A tyrosine stands out from an alanine-rich stretch of helix on EspL, an ESX-1 secretion-associated protein of Mycobacterium tuberculosis. This helix and the nearby strand and loop residues form the site considered here for a nanobody (VHH) binder. All structures and binding effects described are computed predictions, and none is a measurement.

Target sequence: MSMDELDPHVARALTLAARFQSALDGTLNQMNNGSFRATDEAETVEVTINGHQWLTGLRIEDGLLKKLGAEAVAQRVNEALHNAQAAASAYNDAAGEQLTAALSAMSRAMNEGMA

Starting nanobody sequence: QVQLVETGGGLVQPGGSLRLSCTASGFTISNKIMTWYRQAPGKQRELVAVILSKPGIKNYTDSVRGRFTISRDNTKNMVYLQMNSLKPEDTAVYYCNVLGSGSWGQGTQVTVSS

The two are predicted to dock like this:
């Protein structure tokens, strides 16, 4: 809909809604197609997960199993995975905060336009 | 008083590099999740990068992955954004922030233009 005949406040609201929808679509695409990498604290294990938090890569430093044994390495794999999940969650939370802020700005603009 | 001050912006040609710094005062960043955002004229502020309290855990929006690097120095209470292979579409005001915080600094302007 592109009509110069619309009330200016309605036209502005439709423009802001379109911008919000576009931002939402872009954010969802990043979540669905993004990847997140993290390591344990010692950087001996690296995990890659996708936007659905599925494991898509695992790398263990050469010789680490011989040096530390299976239980210690498993703990480092779990640490790396938890860190990757935390990074993904933090990214999604920050993106959600931006979408919420955009919605609030749109709502305030509509209300101030009526005042 | 809690403040985040962004510095290091400027005018640069396409393909160039800039390093942004974020200095925190009034609080310690060591247990905080730190972020960089940017806002181009007429656009919504967008997330660029995030770094968790463990400095090896970080992520980026797709448009900057491979070109930008977020880092932190907890002893200096600072966060950085190294920006390489800059493009005109990277032109924006860049802000650092603490995840979950509603406080924004002045930001630092980055302009990529021939």
């Amino acid at each position: 809909m592109s009509m110069d005949e619309l009330d200016p406040h309605v036209a502005r609201a439709l423009t802001l809604a379109a911008r919000f929808q576009s931002a939402l679509d872009g954010t969802l695409n990043q979540m669905n197609n993004g990847s997140f990498r993290a390591t344990d604290e010692a950087e001996t294990v690296e995990v890659t997960i996708n936007g659905h938090q599925w494991l898509t890569g695992l790398r263990i430093e050469d010789g680490l199993l011989k040096k530390l044994g299976a239980e210690a390495v498993a703990q480092r794999v779990n640490e790396a995975l938890h860190n990757a999940q935390a990074a993904a969650s933090a990214y999604n939370d920050a993106a959600g905060e931006q979408l919420t802020a955009a919605l609030s700005a749109m709502s305030r603009a509509m209300n101030e336009g009526m005042a | 008083q809690v403040q985040l001050v962004e510095t290091g912006g400027g005018l640069v040609q396409p393909g160039g590099s800039l390093r942004l710094s974020c200095t925190a005062s009034g609080f310690t960043i060591s247990n905080k999740i730190m972020t960089w955002y940017r806002q181009a004229p007429g656009k919504q502020r967008e997330l660029v990068a995030v770094i968790l309290s463990k400095p090896g855990i970080k992520n980026y929006t797709d448009s900057v992955r491979g070109r930008f690097t977020i880092s932190r120095d907890n002893t200096k209470n600072m966060v950085y954004l190294q920006m390489n292979s800059l493009k005109p579409e990277d032109t924006a005001v860049y802000y650092c922030n603490v995840l979950g915080s509603g406080s924004w600094g002045q930001g630092t302007q980055v302009t990529v233009s021939s």

Residues are numbered sequentially along each chain, not by an antibody scheme, which makes the target's tyrosine Tyr91. Each mutant adds one substitution to the best design so far and is compared with it.

## Mutant 1: L99K

Lysine replaces Leu99 in CDR3 of the starting nanobody, which cannot be placed reliably on EspL, so the leucine's contacts are unknown. Computed binding is about the same, and leucine stays. The mutant's placement is also uncertain, so this says little about what the position prefers.

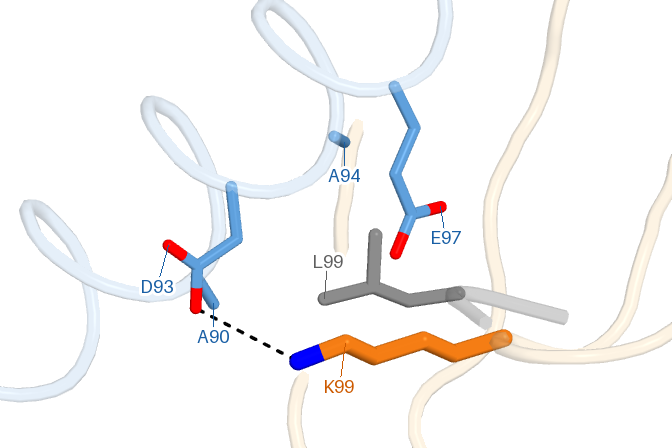
L99K near target Ala90, Asp93, Ala94 and Glu97, with the old side chain in gray, the new one in orange and target residues in blue. Dashes in these pictures mark polar contacts in a single prediction; the description keeps to bonds found in a majority of the models.

## Mutant 2: G56D

Gly56 in CDR2, likewise without assignable contacts, becomes aspartate. The mutant is predicted to bind worse and is dropped. It still has no dependable position on the target, so contacts cannot explain the decline.

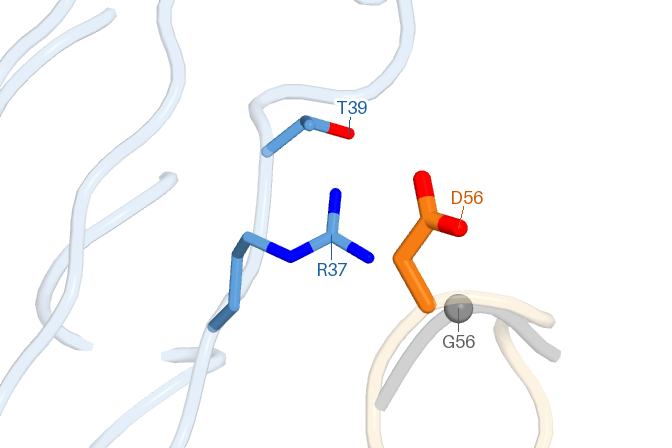
G56D near target Arg37 and Thr39, with the old binder laid onto the new pose.

## Mutant 3: G56F

The same glycine now becomes phenylalanine. Computed binding goes up sharply, making this the best design so far. The nanobody takes a defined pose, with Phe56 lying against target Thr39, Asp40 and Glu41, where a strand runs into a loop. The ring probably anchors CDR2 by covering the nonpolar parts of these residues, which glycine cannot do. The acidic surroundings may also be why aspartate fares poorly.

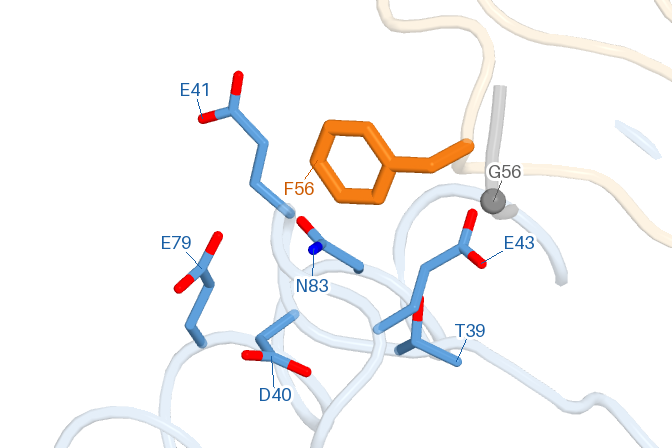
G56F with target Thr39, Asp40, Glu41, Glu43, Glu79 and Asn83.

## Mutant 4: L99V

With Phe56 in place, binder Leu99 rests on Ala90, Asp93 and Ala94 of the target helix. Shortening it to valine is predicted to be damaging, and leucine is retained. Val99 only grazes target Ala94 and Glu97, while binder Phe56 loses target Thr39 and binder Trp104 loses target Gln98. Valine seems too short to reach the surface that leucine covers.

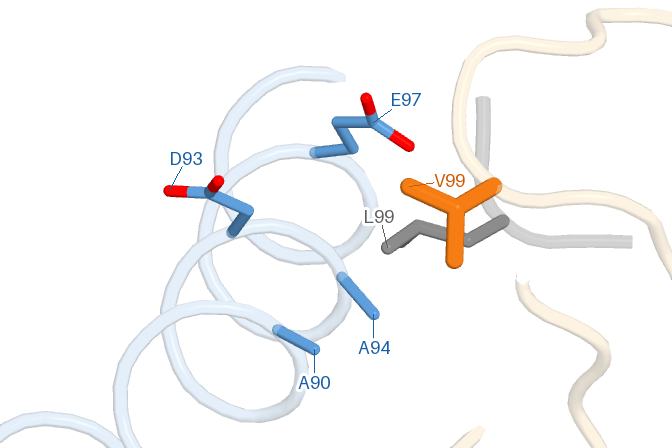
L99V beside target Ala90, Asp93, Ala94 and Glu97.

## Mutant 5: G100L

Leucine replaces Gly100 in CDR3, whose backbone hydrogen-bonds to target Glu97. Computed binding goes down steeply, and the substitution is discarded. Leu100 keeps that bond and leans against Glu97, and binder Ser101 gains a backbone hydrogen bond to the same glutamate. These contacts do not explain the loss, though the bulky side chain may strain the loop.

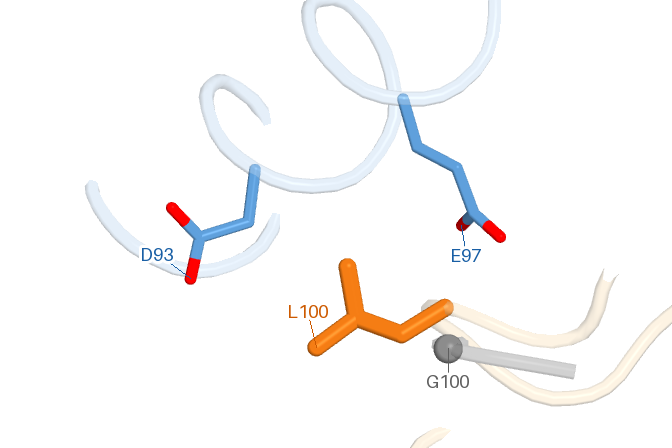
G100L beside target Asp93 and Glu97.

## Mutant 6: I57P

Ile57 in CDR2, which lies against target Asn83 and Ala87, becomes proline. This mutant is predicted to bind far worse, so isoleucine stays. Pro57 keeps only Asn83, and neighboring Phe56 comes away from target Thr39, Asp40 and Glu41. New contacts fail to compensate: binder Lys54 forms a salt bridge with target Glu41, binder Pro55 touches that glutamate, and binder Asn59 meets target Tyr91. Proline probably reshapes CDR2 and displaces the phenylalanine.

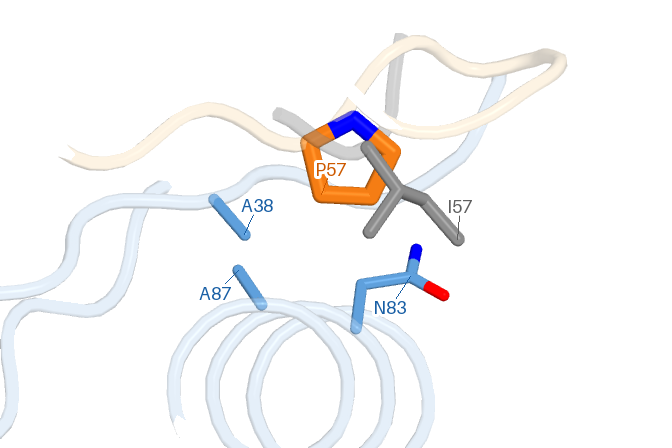
I57P with target Ala38, Asn83 and Ala87.

## Mutant 7: G100P

Binder Gly100, with its backbone hydrogen bond to target Glu97, becomes proline. The substitution is predicted to be advantageous and is carried forward with G56F. Pro100 has no backbone NH to donate and only brushes Glu97, but binder Ser101 now bonds to that glutamate through both backbone and side chain. Binder Arg65 also moves away from the like charge of target Arg37. Meanwhile, binder Tyr37 loses its hydrogen bond to the backbone of target Ala94, and binder Phe56 loses target Thr39.

The Ser101 backbone bond also appears with leucine at position 100, so it cannot explain the gain alone. Proline may stiffen CDR3 in a shape that presents the serine well.

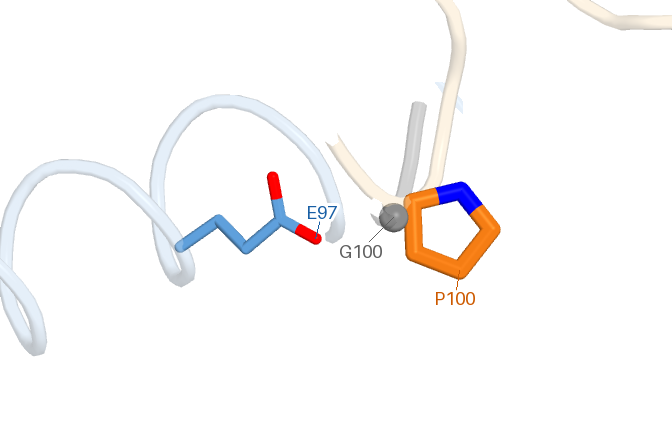
G100P next to target Glu97.

## Mutant 8: I57V

Valine trims a carbon from binder Ile57, which contacts target Asn83 and Ala87. Predicted binding is essentially unchanged, and the best design so far keeps isoleucine. Val57 holds the same partners, and binder Lys54 gains a hydrogen bond to Asn83. A smaller branched side chain apparently covers this patch adequately.

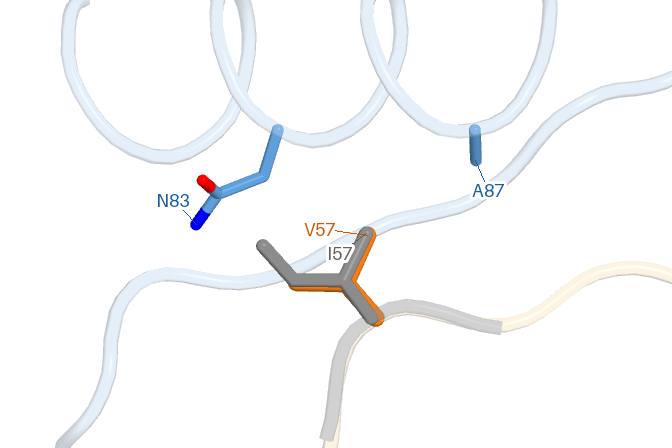
I57V against target Asn83 and Ala87.

## Mutant 9: N59Q

Asn59 in CDR2, which touches target Phe36, is lengthened to glutamine. Computed binding goes up, and N59Q joins G56F and G100P. Gln59 keeps Phe36 and also reaches target Tyr91. The extra methylene likely lets it bridge the aromatic rings of strand and helix, a benefit that seems to outweigh binder Arg65 returning close to target Arg37.

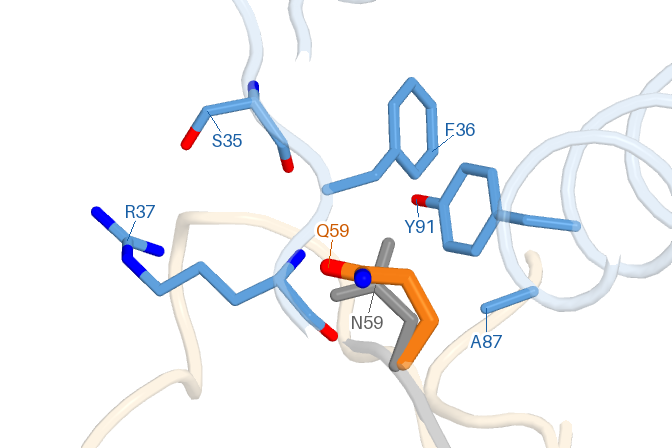
N59Q among target Ser35, Phe36, Arg37, Ala87 and Tyr91.

## Mutant 10: F56P

Proline replaces binder Phe56, whose ring now rests on target Asp40 and Glu41. The change is predicted to be severely damaging and is not kept. Pro56 makes no lasting contact with the target, and the restored hydrogen bond from binder Tyr37 to the backbone of target Ala94 does not make up for it. Together with glycine and aspartate, this suggests that the position needs a large nonpolar surface.

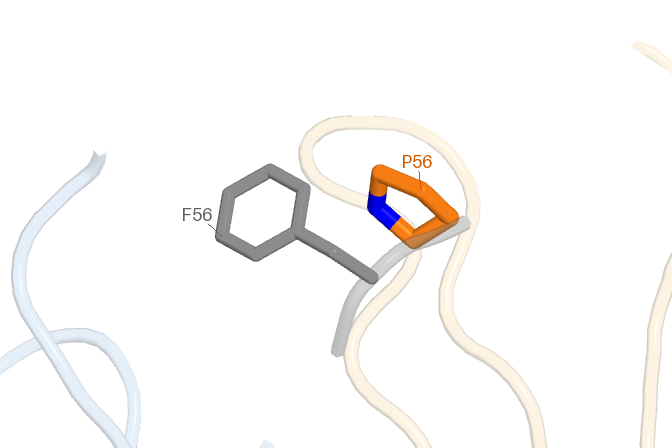
F56P with the old binder laid onto the new pose and no target residue near enough to draw.

## Mutant 11: V50G

Val50 in CDR2 sits against target Tyr91, and glycine removes its side chain. Computed binding falls a long way, so valine remains. The nanobody can no longer be placed with confidence. Losing valine plausibly leaves a hollow beside the tyrosine and loosens the strand leading into the CDR2 loop.

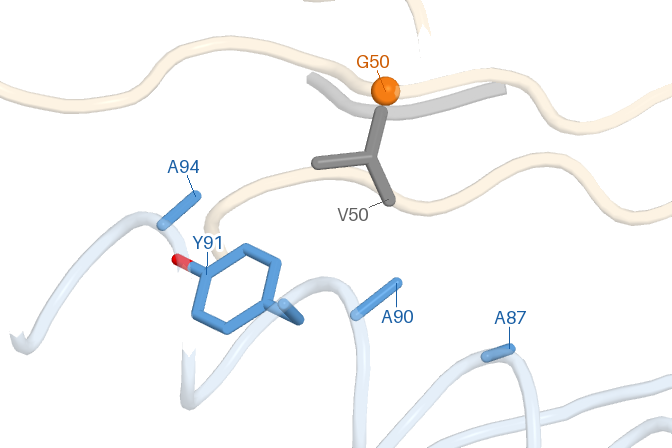
V50G laid onto the earlier design's pose, with target Ala87, Ala90, Tyr91 and Ala94.

## Mutant 12: S101Q

Ser101 in CDR3, hydrogen-bonded to target Glu97 through backbone and side chain, becomes glutamine. This is predicted to be tolerated without clear benefit, and serine stays. Gln101 keeps the backbone bond, lies along Glu97 and sends its side-chain hydrogen bond to target Gln98 instead. In the binder framework, Tyr37 bonds to the backbone of target Ala94 and Arg45 settles against target Gln98, while Gln44 leaves target Ala102. Gains and losses appear to cancel.

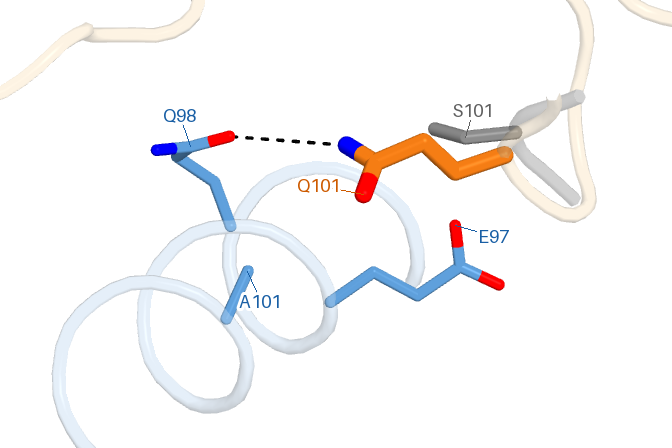
S101Q with target Glu97, Gln98 and Ala101.

## Mutant 13: V50R

Arginine takes the place of binder Val50 against target Tyr91. The mutant is predicted to bind much worse and is set aside. Arg50 still contacts the tyrosine, but the nanobody shifts. Binder Ile33 meets Tyr91, and target Arg37 gains a backbone hydrogen bond with binder Tyr60 and a salt bridge with binder Asp62. Framework residues Tyr37, Gln44 and Leu47, however, lose target Gln98, Ala102 and Tyr91, respectively. The long, charged side chain probably cannot fit without unseating the framework.

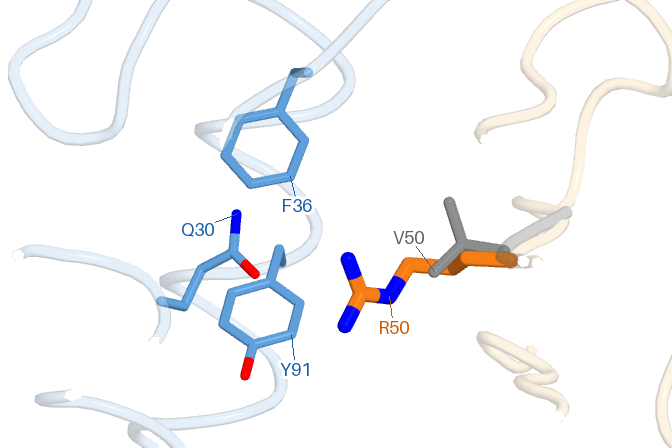
V50R with target Gln30, Phe36 and Tyr91, the old binder laid onto the new pose.

## Mutant 14: T35I

Thr35 in CDR1, in marginal contact with target Ala94, becomes isoleucine. Computed binding holds about level, and threonine is kept. Ile35 also just skims Ala94, so its added hydrophobicity seems to find little to act on.

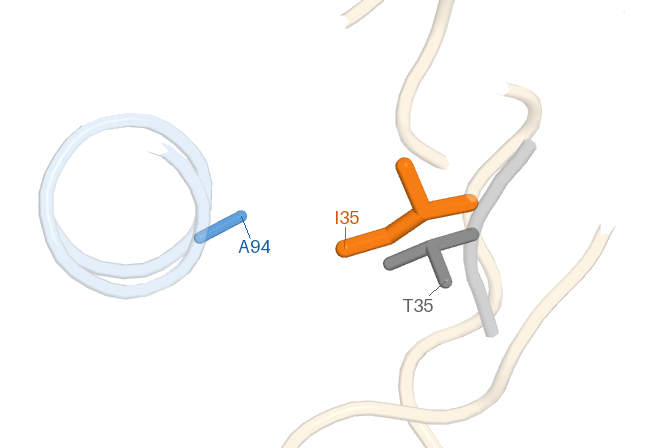
T35I near target Ala94.

## Mutant 15: I57V

Valine again replaces binder Ile57 against target Asn83 and Ala87, this time with Gln59 present. The substitution is predicted to be tolerated but no better, so isoleucine remains. Val57 preserves the contacts, and the hydrogen bond from binder Lys54 to Asn83 reappears. The nearby glutamine does not seem to alter what this position accepts.

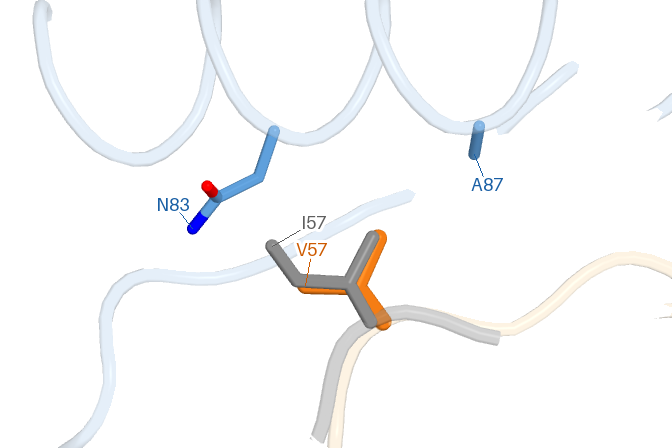
I57V beside target Asn83 and Ala87.

## Mutant 16: L52I

Leu52 in CDR2, which covers target Ala86, Ala87 and Ala90, becomes its isomer isoleucine. Computed binding goes down heavily, and leucine stays. No reliable pose remains, so there are no new contacts to inspect. Moving the branch closer to the backbone may spoil a close fit over the alanines or disturb the shape of CDR2.

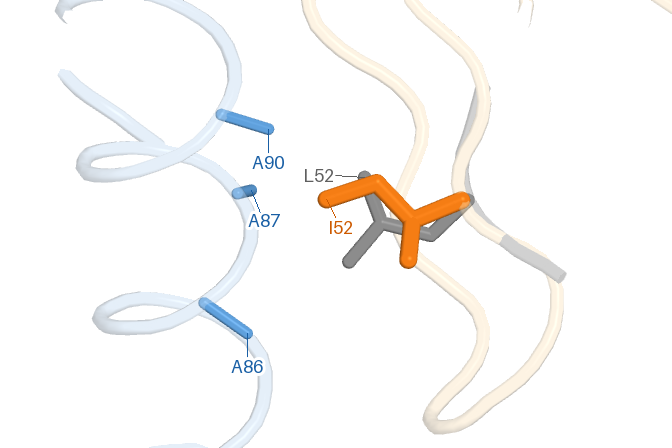
L52I laid onto the earlier design's pose, with target Ala86, Ala87 and Ala90.

## The resulting design

The best design overall is mutant 9, which carries G56F, N59Q and G100P. It has a confidently modelled interface and is predicted to bind far better than the starting nanobody, with G56F the largest step.

Final sequence: QVQLVETGGGLVQPGGSLRLSCTASGFTISNKIMTWYRQAPGKQRELVAVILSKPFIKQYTDSVRGRFTISRDNTKNMVYLQMNSLKPEDTAVYYCNVLPSGSWGQGTQVTVSS

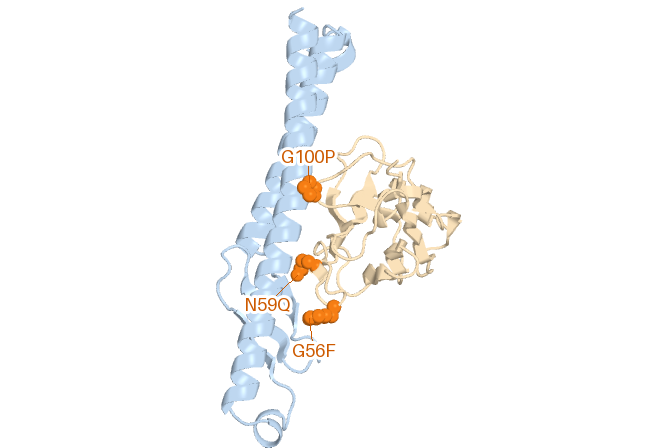
The whole final complex, with EspL in pale blue, the nanobody in pale orange and the side chains that differ from the start as orange spheres.

## What EspL wants from a binder

The predictions favor closely fitted nonpolar side chains along the target helix. Target Tyr91 is surrounded by binder Leu47, Val50 and Gln59, with a hydrogen bond from Thr61. Position 50 does best with compact valine, and position 59 with a side chain long enough to span target Phe36 and Tyr91. The helix's alanines suit leucine at binder positions 52 and 99, while position 57 accepts isoleucine or valine.

Toward one end of the interface, the predictions favor a large nonpolar side chain, here phenylalanine, at binder position 56 against target Asp40 and Glu41. Toward the other, they favor proline at position 100, followed by serine or glutamine hydrogen-bonding to target Glu97. Framework residues Tyr37, Gln44 and Arg45 extend the modelled interface to target Gln98 and Ala102, though no mutant tests them directly.

The changes predicted to harm binding are glycine or arginine at binder position 50, isoleucine at 52, glycine, aspartate or proline at 56, proline at 57, valine at 99 and leucine at 100. New salt bridges do not rescue computed binding in the mutants that lose packing, so the nonpolar fit is the first thing to preserve.